# A nanobody against a DUF3168 domain-containing protein

Target, a DUF3168 domain-containing protein: MSYTSGAALQAAVFDLLSGDAALGALLDGGIHDAPVPGTPSGSHVFLGPEDVIDRSDASGPGSEHRFTVSIVSDAPGFRRAKEIAARIGAILPEAPLALSEGRLVGLWFDRAQARRIEGGAVRRIDLRFRARIEG

Starting nanobody (both chains numbered sequentially): EVQLVESGGGLVQPGGSLRLSCAASGRTSSVKTVGWFRQAPGKGRELVASINITTGNTYYPDSVEGRFTISRDNAKRMVYLQMNSLRAEDTAVYYCAAYVILRPFTWQKYWGQGTQVTVSS

Computed backbone of the complex, before any changes:
Amino acid sequence: MSYTSGAALQAAVFDLLSGDAALGALLDGGIHDAPVPGTPSGSHVFLGPEDVIDRSDASGPGSEHRFTVSIVSDAPGFRRAKEIAARIGAILPEAPLALSEGRLVGLWFDRAQARRIEGGAVRRIDLRFRARIEG
Amino acid sequence: EVQLVESGGGLVQPGGSLRLSCAASGRTSSVKTVGWFRQAPGKGRELVASINITTGNTYYPDSVEGRFTISRDNAKRMVYLQMNSLRAEDTAVYYCAAYVILRPFTWQKYWGQGTQVTVSS
Repeated sequence: MSYTSGAALQAAVFDLLSGDAALGALLDGGIHDAPVPGTPSGSHVFLGPEDVIDRSDASGPGSEHRFTVSIVSDAPGFRRAKEIAARIGAILPEAPLALSEGRLVGLWFDRAQARRIEGGAVRRIDLRFRARIEG
Repeated sequence: EVQLVESGGGLVQPGGSLRLSCAASGRTSSVKTVGWFRQAPGKGRELVASINITTGNTYYPDSVEGRFTISRDNAKRMVYLQMNSLRAEDTAVYYCAAYVILRPFTWQKYWGQGTQVTVSS
């Protein structure tokens, strides 16, 4: 089922990002699977919500997973947040993730949205990706 | 609760070689990646090599131009950085860092104290 593939996808994305030393060098607060109350100061990443869309066709069952990777940083300006976004954009699209359920057909960057939060003290960049999974 | 100790730094002439060592102790079973970083005076820390401890996969930025090699000995809990064809611009304090996975889905980064590398004629 497409929902069980979502858990497999999240775990694989977390493994990829947490294993990348260049990304880790940019982060003070780590990588998380949800926003955490009392988020540490500095720069961190969390995996955001996922939407799943049925993409079954005559060839068989399939789904499209749309998920967000969010960057949060209290550094002045957007430079640090953009550096983090650039590294994620370099390693995640088309990554050959090994899923515990389902088969990853493709993984693409969709869009990025930057905004200030916390009265302008914090920068946030949301990166949206699409994954096509069969099985 | 991972401790890292670097060694092997020193003074070397341009064109020379050095081998840095990073000894890890403590709860090392959760270490996923080890990276070597350098910091020249007035600059930020720059990644120069990394290795995934489980797979052995390595990464090098273009700035080292194929002159550095990272390797591991998991039985000894050691990671090495072989630096060849050294240049004055490689002068920096070199640090190793370990990236560990915590639960739930959280990781933490541990740094060593650094070892000085000076390339001067």

Binding was never measured; every structure and outcome here was computed.

## CDR3 and its neighbours

The first design put glutamate in place of the binder's Thr33, arginine in place of Tyr99 and threonine in place of Lys109. Against the starting nanobody, predicted binding was inferior. The original residues had all hydrogen-bonded to target backbone, at Gly19, Ala21, and Gly24 and Leu27 respectively. No reliable pose emerged, perhaps because new charges suited this uncharged patch poorly.

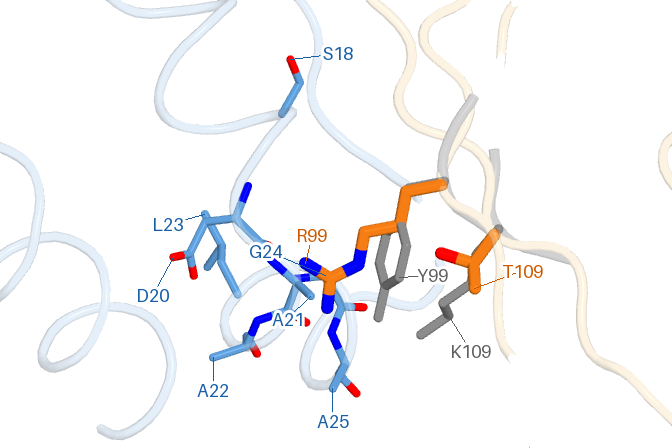
Arg99 and Thr109 overlaid on the earlier pose near target Ala21 and Gly24, with old side chains gray, new ones orange and target residues blue. Throughout, dashed lines are the polar contacts of just the one model drawn; some don't hold up in repeat predictions, and the text doesn't count them.

Glutamate in place of Ile101, leucine in place of Phe105 and glycine in place of Thr106 appeared to compromise predicted binding. Ile101 and Phe105 had rested against target Phe14, while Thr106 hydrogen-bonded to target His32. Docking became uncertain, plausibly because Phe14 lost hydrophobic cover.

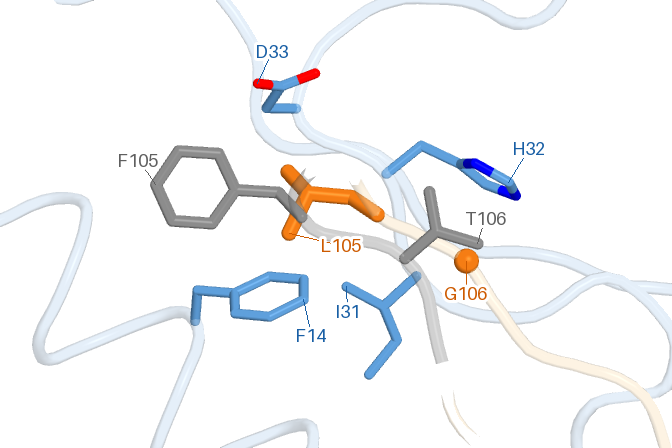
Leu105 and Gly106 beside target Phe14, His32 and Asp33.

Given aspartate in place of Ser50 and valine in place of Ile101, expected binding was diminished. Ser50 had grazed target Ala21, and Ile101 had reached Phe14. A charge beside alanine or a shortened reach could explain the unresolved pose.

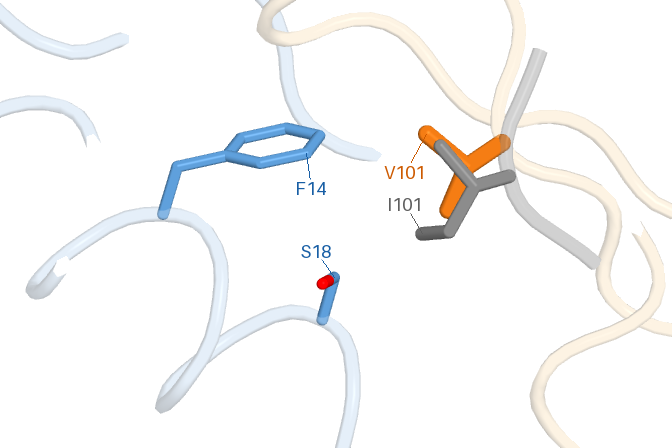
Val101 beside target Phe14 and Ser18.

Histidine in place of Tyr99, phenylalanine in place of Trp107 and threonine in place of Lys109 gave a worse prediction. Trp107 had spanned the target's Ser18, Gly24, Leu27, Gly30 and Ile31. With three contacting residues changed and no dependable pose, the cause stayed unclear.

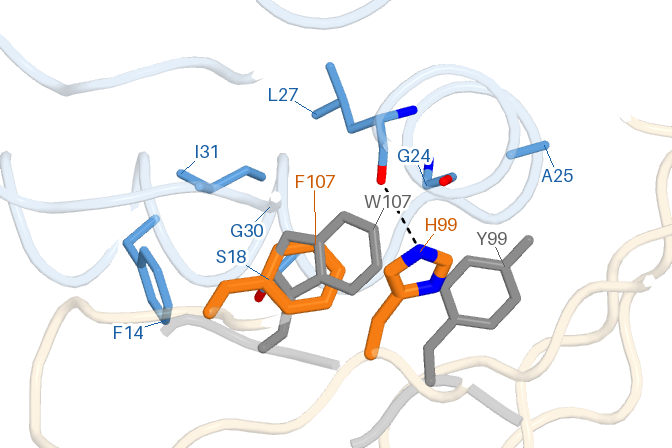
Phe107 and His99 near target Ser18, Gly24 and Leu27.

A design with threonine in place of Tyr99, arginine in place of Phe105 and phenylalanine in place of Trp107 was predicted to bind less well than the start. Three aromatic contacts changed at once, and the complex could not be placed confidently. The starting nanobody remained the current lead.

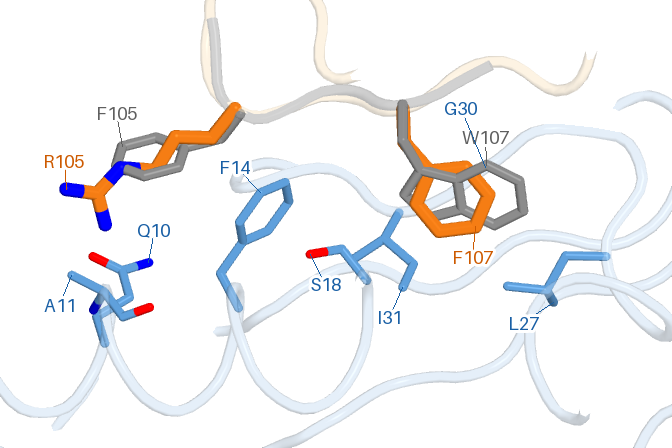
Phe107 and Arg105 near target Phe14, Ser18 and Ile31.

## CDR1 and the target's Gly19

Lysine in place of Thr28 and valine in place of Thr33 appeared to boost predicted binding. Binder position 28 made no lasting contact either way. Val33 traded threonine's hydrogen bond for packing against target Gly19 and Ala21, small residues that probably welcomed a nonpolar neighbour. Trp107 also gained a bond to the target's Ser18 backbone. This became the current lead.

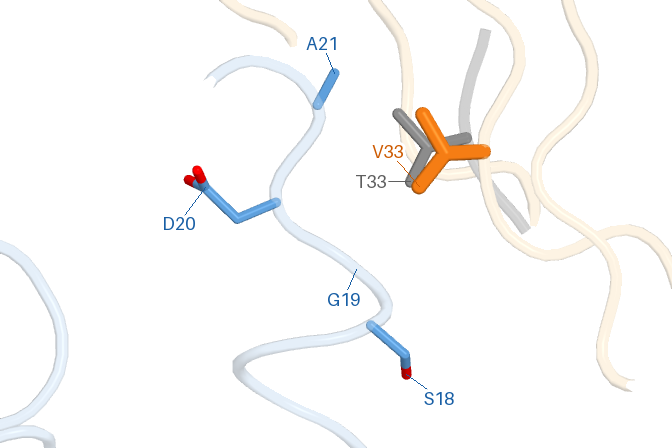
Val33 beside target Gly19 and Ala21.

With proline in place of Lys32, phenylalanine in place of Tyr59 and valine in place of Pro104, expected binding fell. Lys32 had formed a salt bridge with target Asp15, whereas proline merely brushed Ser18 and Gly19. Trp107 lost its new bond too. Phe59 reached target Ala22 and Val104 grazed Asp33, apparently too little to compensate.

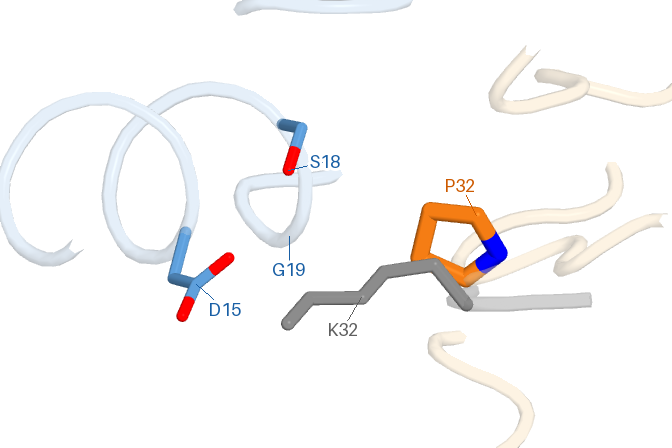
Pro32 near target Asp15, Ser18 and Gly19.

## CDR2 and the target's loop around Ile31

Isoleucine in place of Ser50, tryptophan in place of Tyr59 and proline in place of Trp107 produced a far worse prediction, without a trustworthy pose. The two CDR2 residues had contributed little contact, but Trp107 had contributed much. Proline offered neither its broad surface nor a hydrogen-bond donor.

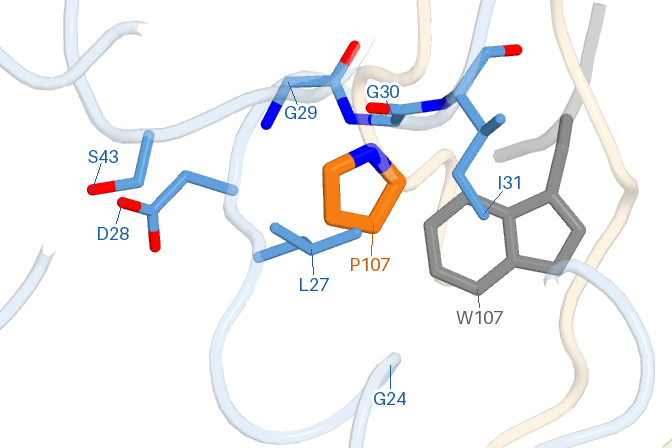
Pro107 overlaid on the earlier pose near target Leu27, Gly30 and Ile31.

Valine in place of Tyr59, valine in place of Trp107 and glutamate in place of Gln108 made predicted binding superior to the current lead's. Val107 packed against target Phe14, Ser18, Gly30 and Ile31, and paired backbone to backbone with Ile31; Phe105 paired likewise with Asp33. Valine favours extended backbones and may have encouraged this strand-like arrangement. Previously idle, positions 108 and 59 now engaged the target: Glu108 hydrogen-bonded to His32 and the Gly30 backbone, and Val59 met Ala21. Tyr99 moved its bond from target Ala21 to Gly29. All three mutations were carried forward.

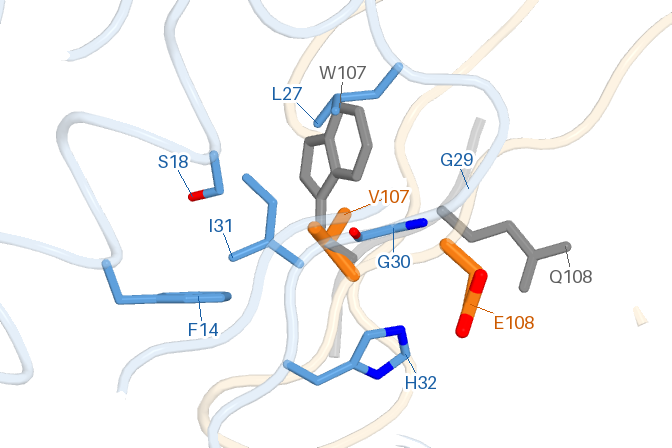
Val107 and Glu108 beside target Gly30, Ile31 and His32.

Tryptophan in place of Ile51, tyrosine in place of Asn52 and glutamine in place of Val107 appeared to compromise predicted binding severely. Ile51 had skimmed target Ala21, and Asn52 had bonded to the Gly19 backbone. No credible pose remained; bulky rings may have crowded the helix, or polar glutamine may have mismatched valine's hydrophobic seat.

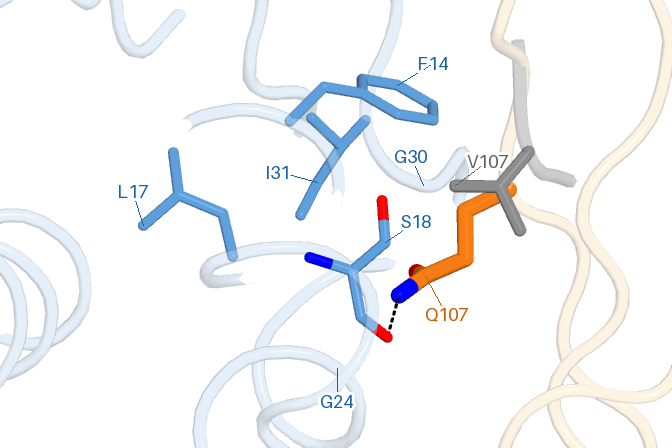
Gln107 near target Phe14, Ser18 and Ile31.

## Around the target's Phe14

Given serine in place of Asn52, leucine in place of Ile101 and tyrosine in place of Phe105, expected binding was greatly improved. Ser52 kept the bond to target Gly19, and Tyr105 kept phenylalanine's contacts with Gln10, Ala11, Phe14 and Asp33. Leu101 reached Phe14, which Ile101 no longer steadily touched, and Tyr99 added contacts with target Leu27 and Gly29. These modest changes did not fully explain so large a gain. The design became the current lead.

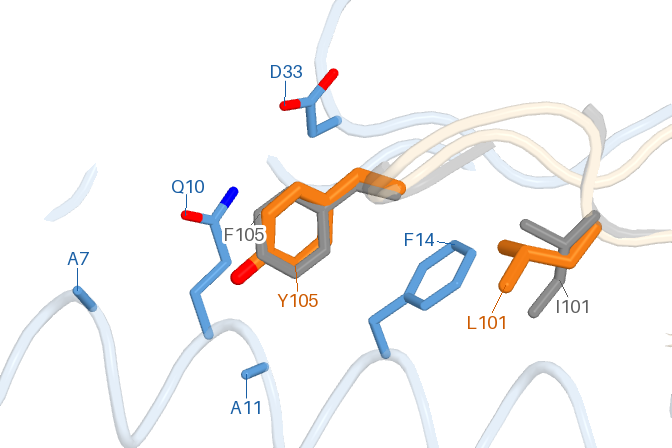
Tyr105 and Leu101 beside target Gln10, Ala11 and Phe14.

Arginine in place of Tyr105 and isoleucine in place of Thr106 came out far worse in prediction. Arg105 retained the pairing with target Asp33 and bonded to the Ala7 backbone, but abandoned Gln10 and Phe14. Ile106 packed on target His32, which threonine had only grazed, while Tyr99 lost its added contacts. Losing the ring against Phe14 probably outweighed the gains.

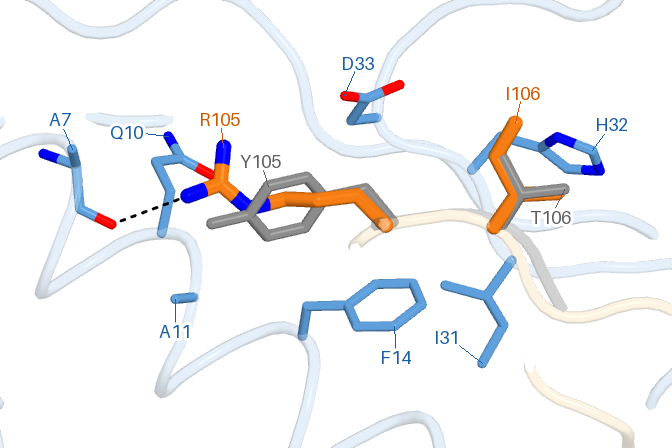
Arg105 and Ile106 near target Ala7, Phe14 and His32.

## Along the target's helices

Set against the current lead, a design with arginine in place of Ser30, tyrosine in place of Lys32 and isoleucine in place of Tyr99 showed superior predicted binding. Lys32 had by then packed only on target Ser18; Tyr32 hydrogen-bonded to Asp15 and covered Ser18 and Gly19, while Arg30 barely reached Asp15. Ile99 kept only target Gly24, surrendering tyrosine's backbone bonds, which suggested they were dispensable. Framework Phe37 also settled against target Ala25. These mutations were kept.

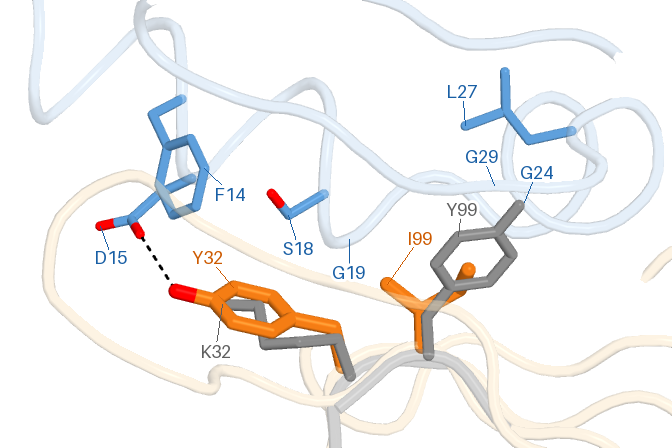
Ile99 and Tyr32 near target Asp15, Ser18 and Gly24.

Arginine in place of Ser50, glutamate in place of Tyr105 and isoleucine in place of Val107 appeared to weaken predicted binding sharply, leaving no convincing pose. Ser50 had come to hydrogen-bond with the target's Ala21 backbone, where arginine may not have fitted. Glu105 removed the ring from target Phe14 and put a negative charge near Asp33. The subtler change at 107 could not be judged separately.

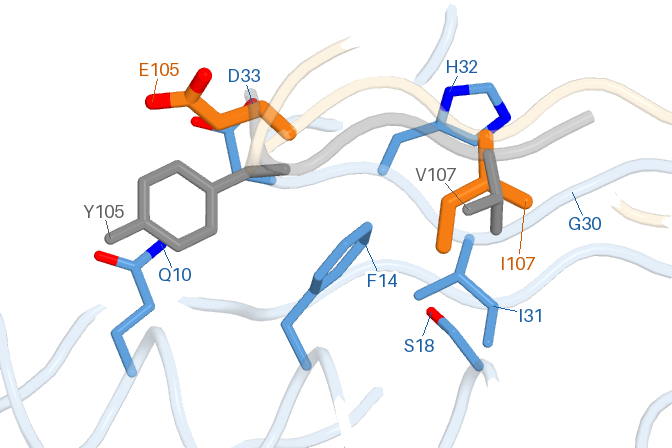
Glu105 and Ile107 overlaid on the earlier pose near target Phe14, Ile31 and Asp33.

With histidine in place of Tyr32, valine in place of Ile99 and phenylalanine in place of Leu101, expected binding was greatly diminished. The old residues had contacted target Asp15, Gly24 and Phe14 respectively. Each replacement looked conservative, yet the pose became indeterminate, hinting that exact length and shape mattered.

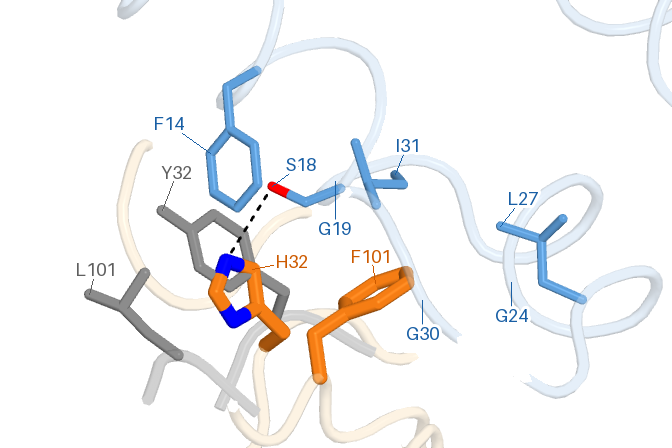
His32 and Phe101 near target Phe14, Ser18 and Gly19.

## What the target wants

The best design overall was the one that introduced Arg30, Tyr32 and Ile99. It had a confidently modelled interface and far better predicted binding than the start.

Final nanobody: EVQLVESGGGLVQPGGSLRLSCAASGRKSRVYVVGWFRQAPGKGRELVASISITTGNTVYPDSVEGRFTISRDNAKRMVYLQMNSLRAEDTAVYYCAAIVLLRPYTVEKYWGQGTQVTVSS

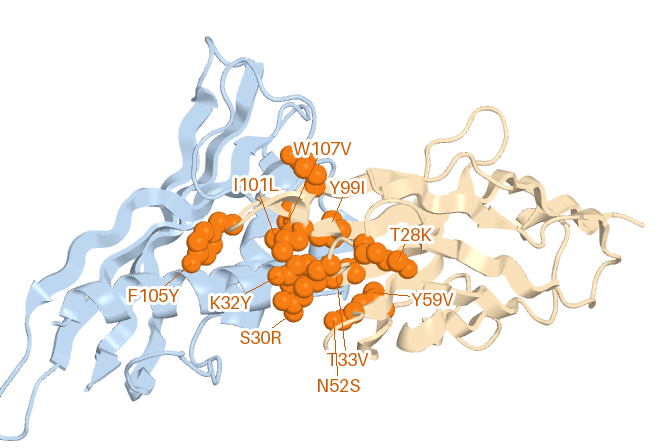
The final complex, target pale blue and binder pale orange, with mutated side chains as orange spheres.

The predictions favoured covering target Phe14 with an aromatic ring at binder position 105, leucine at 101 and valine at 107, with CDR3 pairing backbone to backbone with target Ile31 and Asp33. Along the helices, they favoured modest side chains: Val33, Val59 and Ile99 for packing, and Ser50 and Ser52 for backbone hydrogen bonds. Polar anchors completed the interface, with Tyr32 on target Asp15, Glu108 on His32, and Lys109 on the Gly24 and Leu27 backbone.

The predictions disfavoured designs carrying charges at binder positions 33, 50, 99, 101 or 105, bulky residues at 50 to 52, or proline at 32 or 107. Because mutations always came in groups, each preference remained an inference.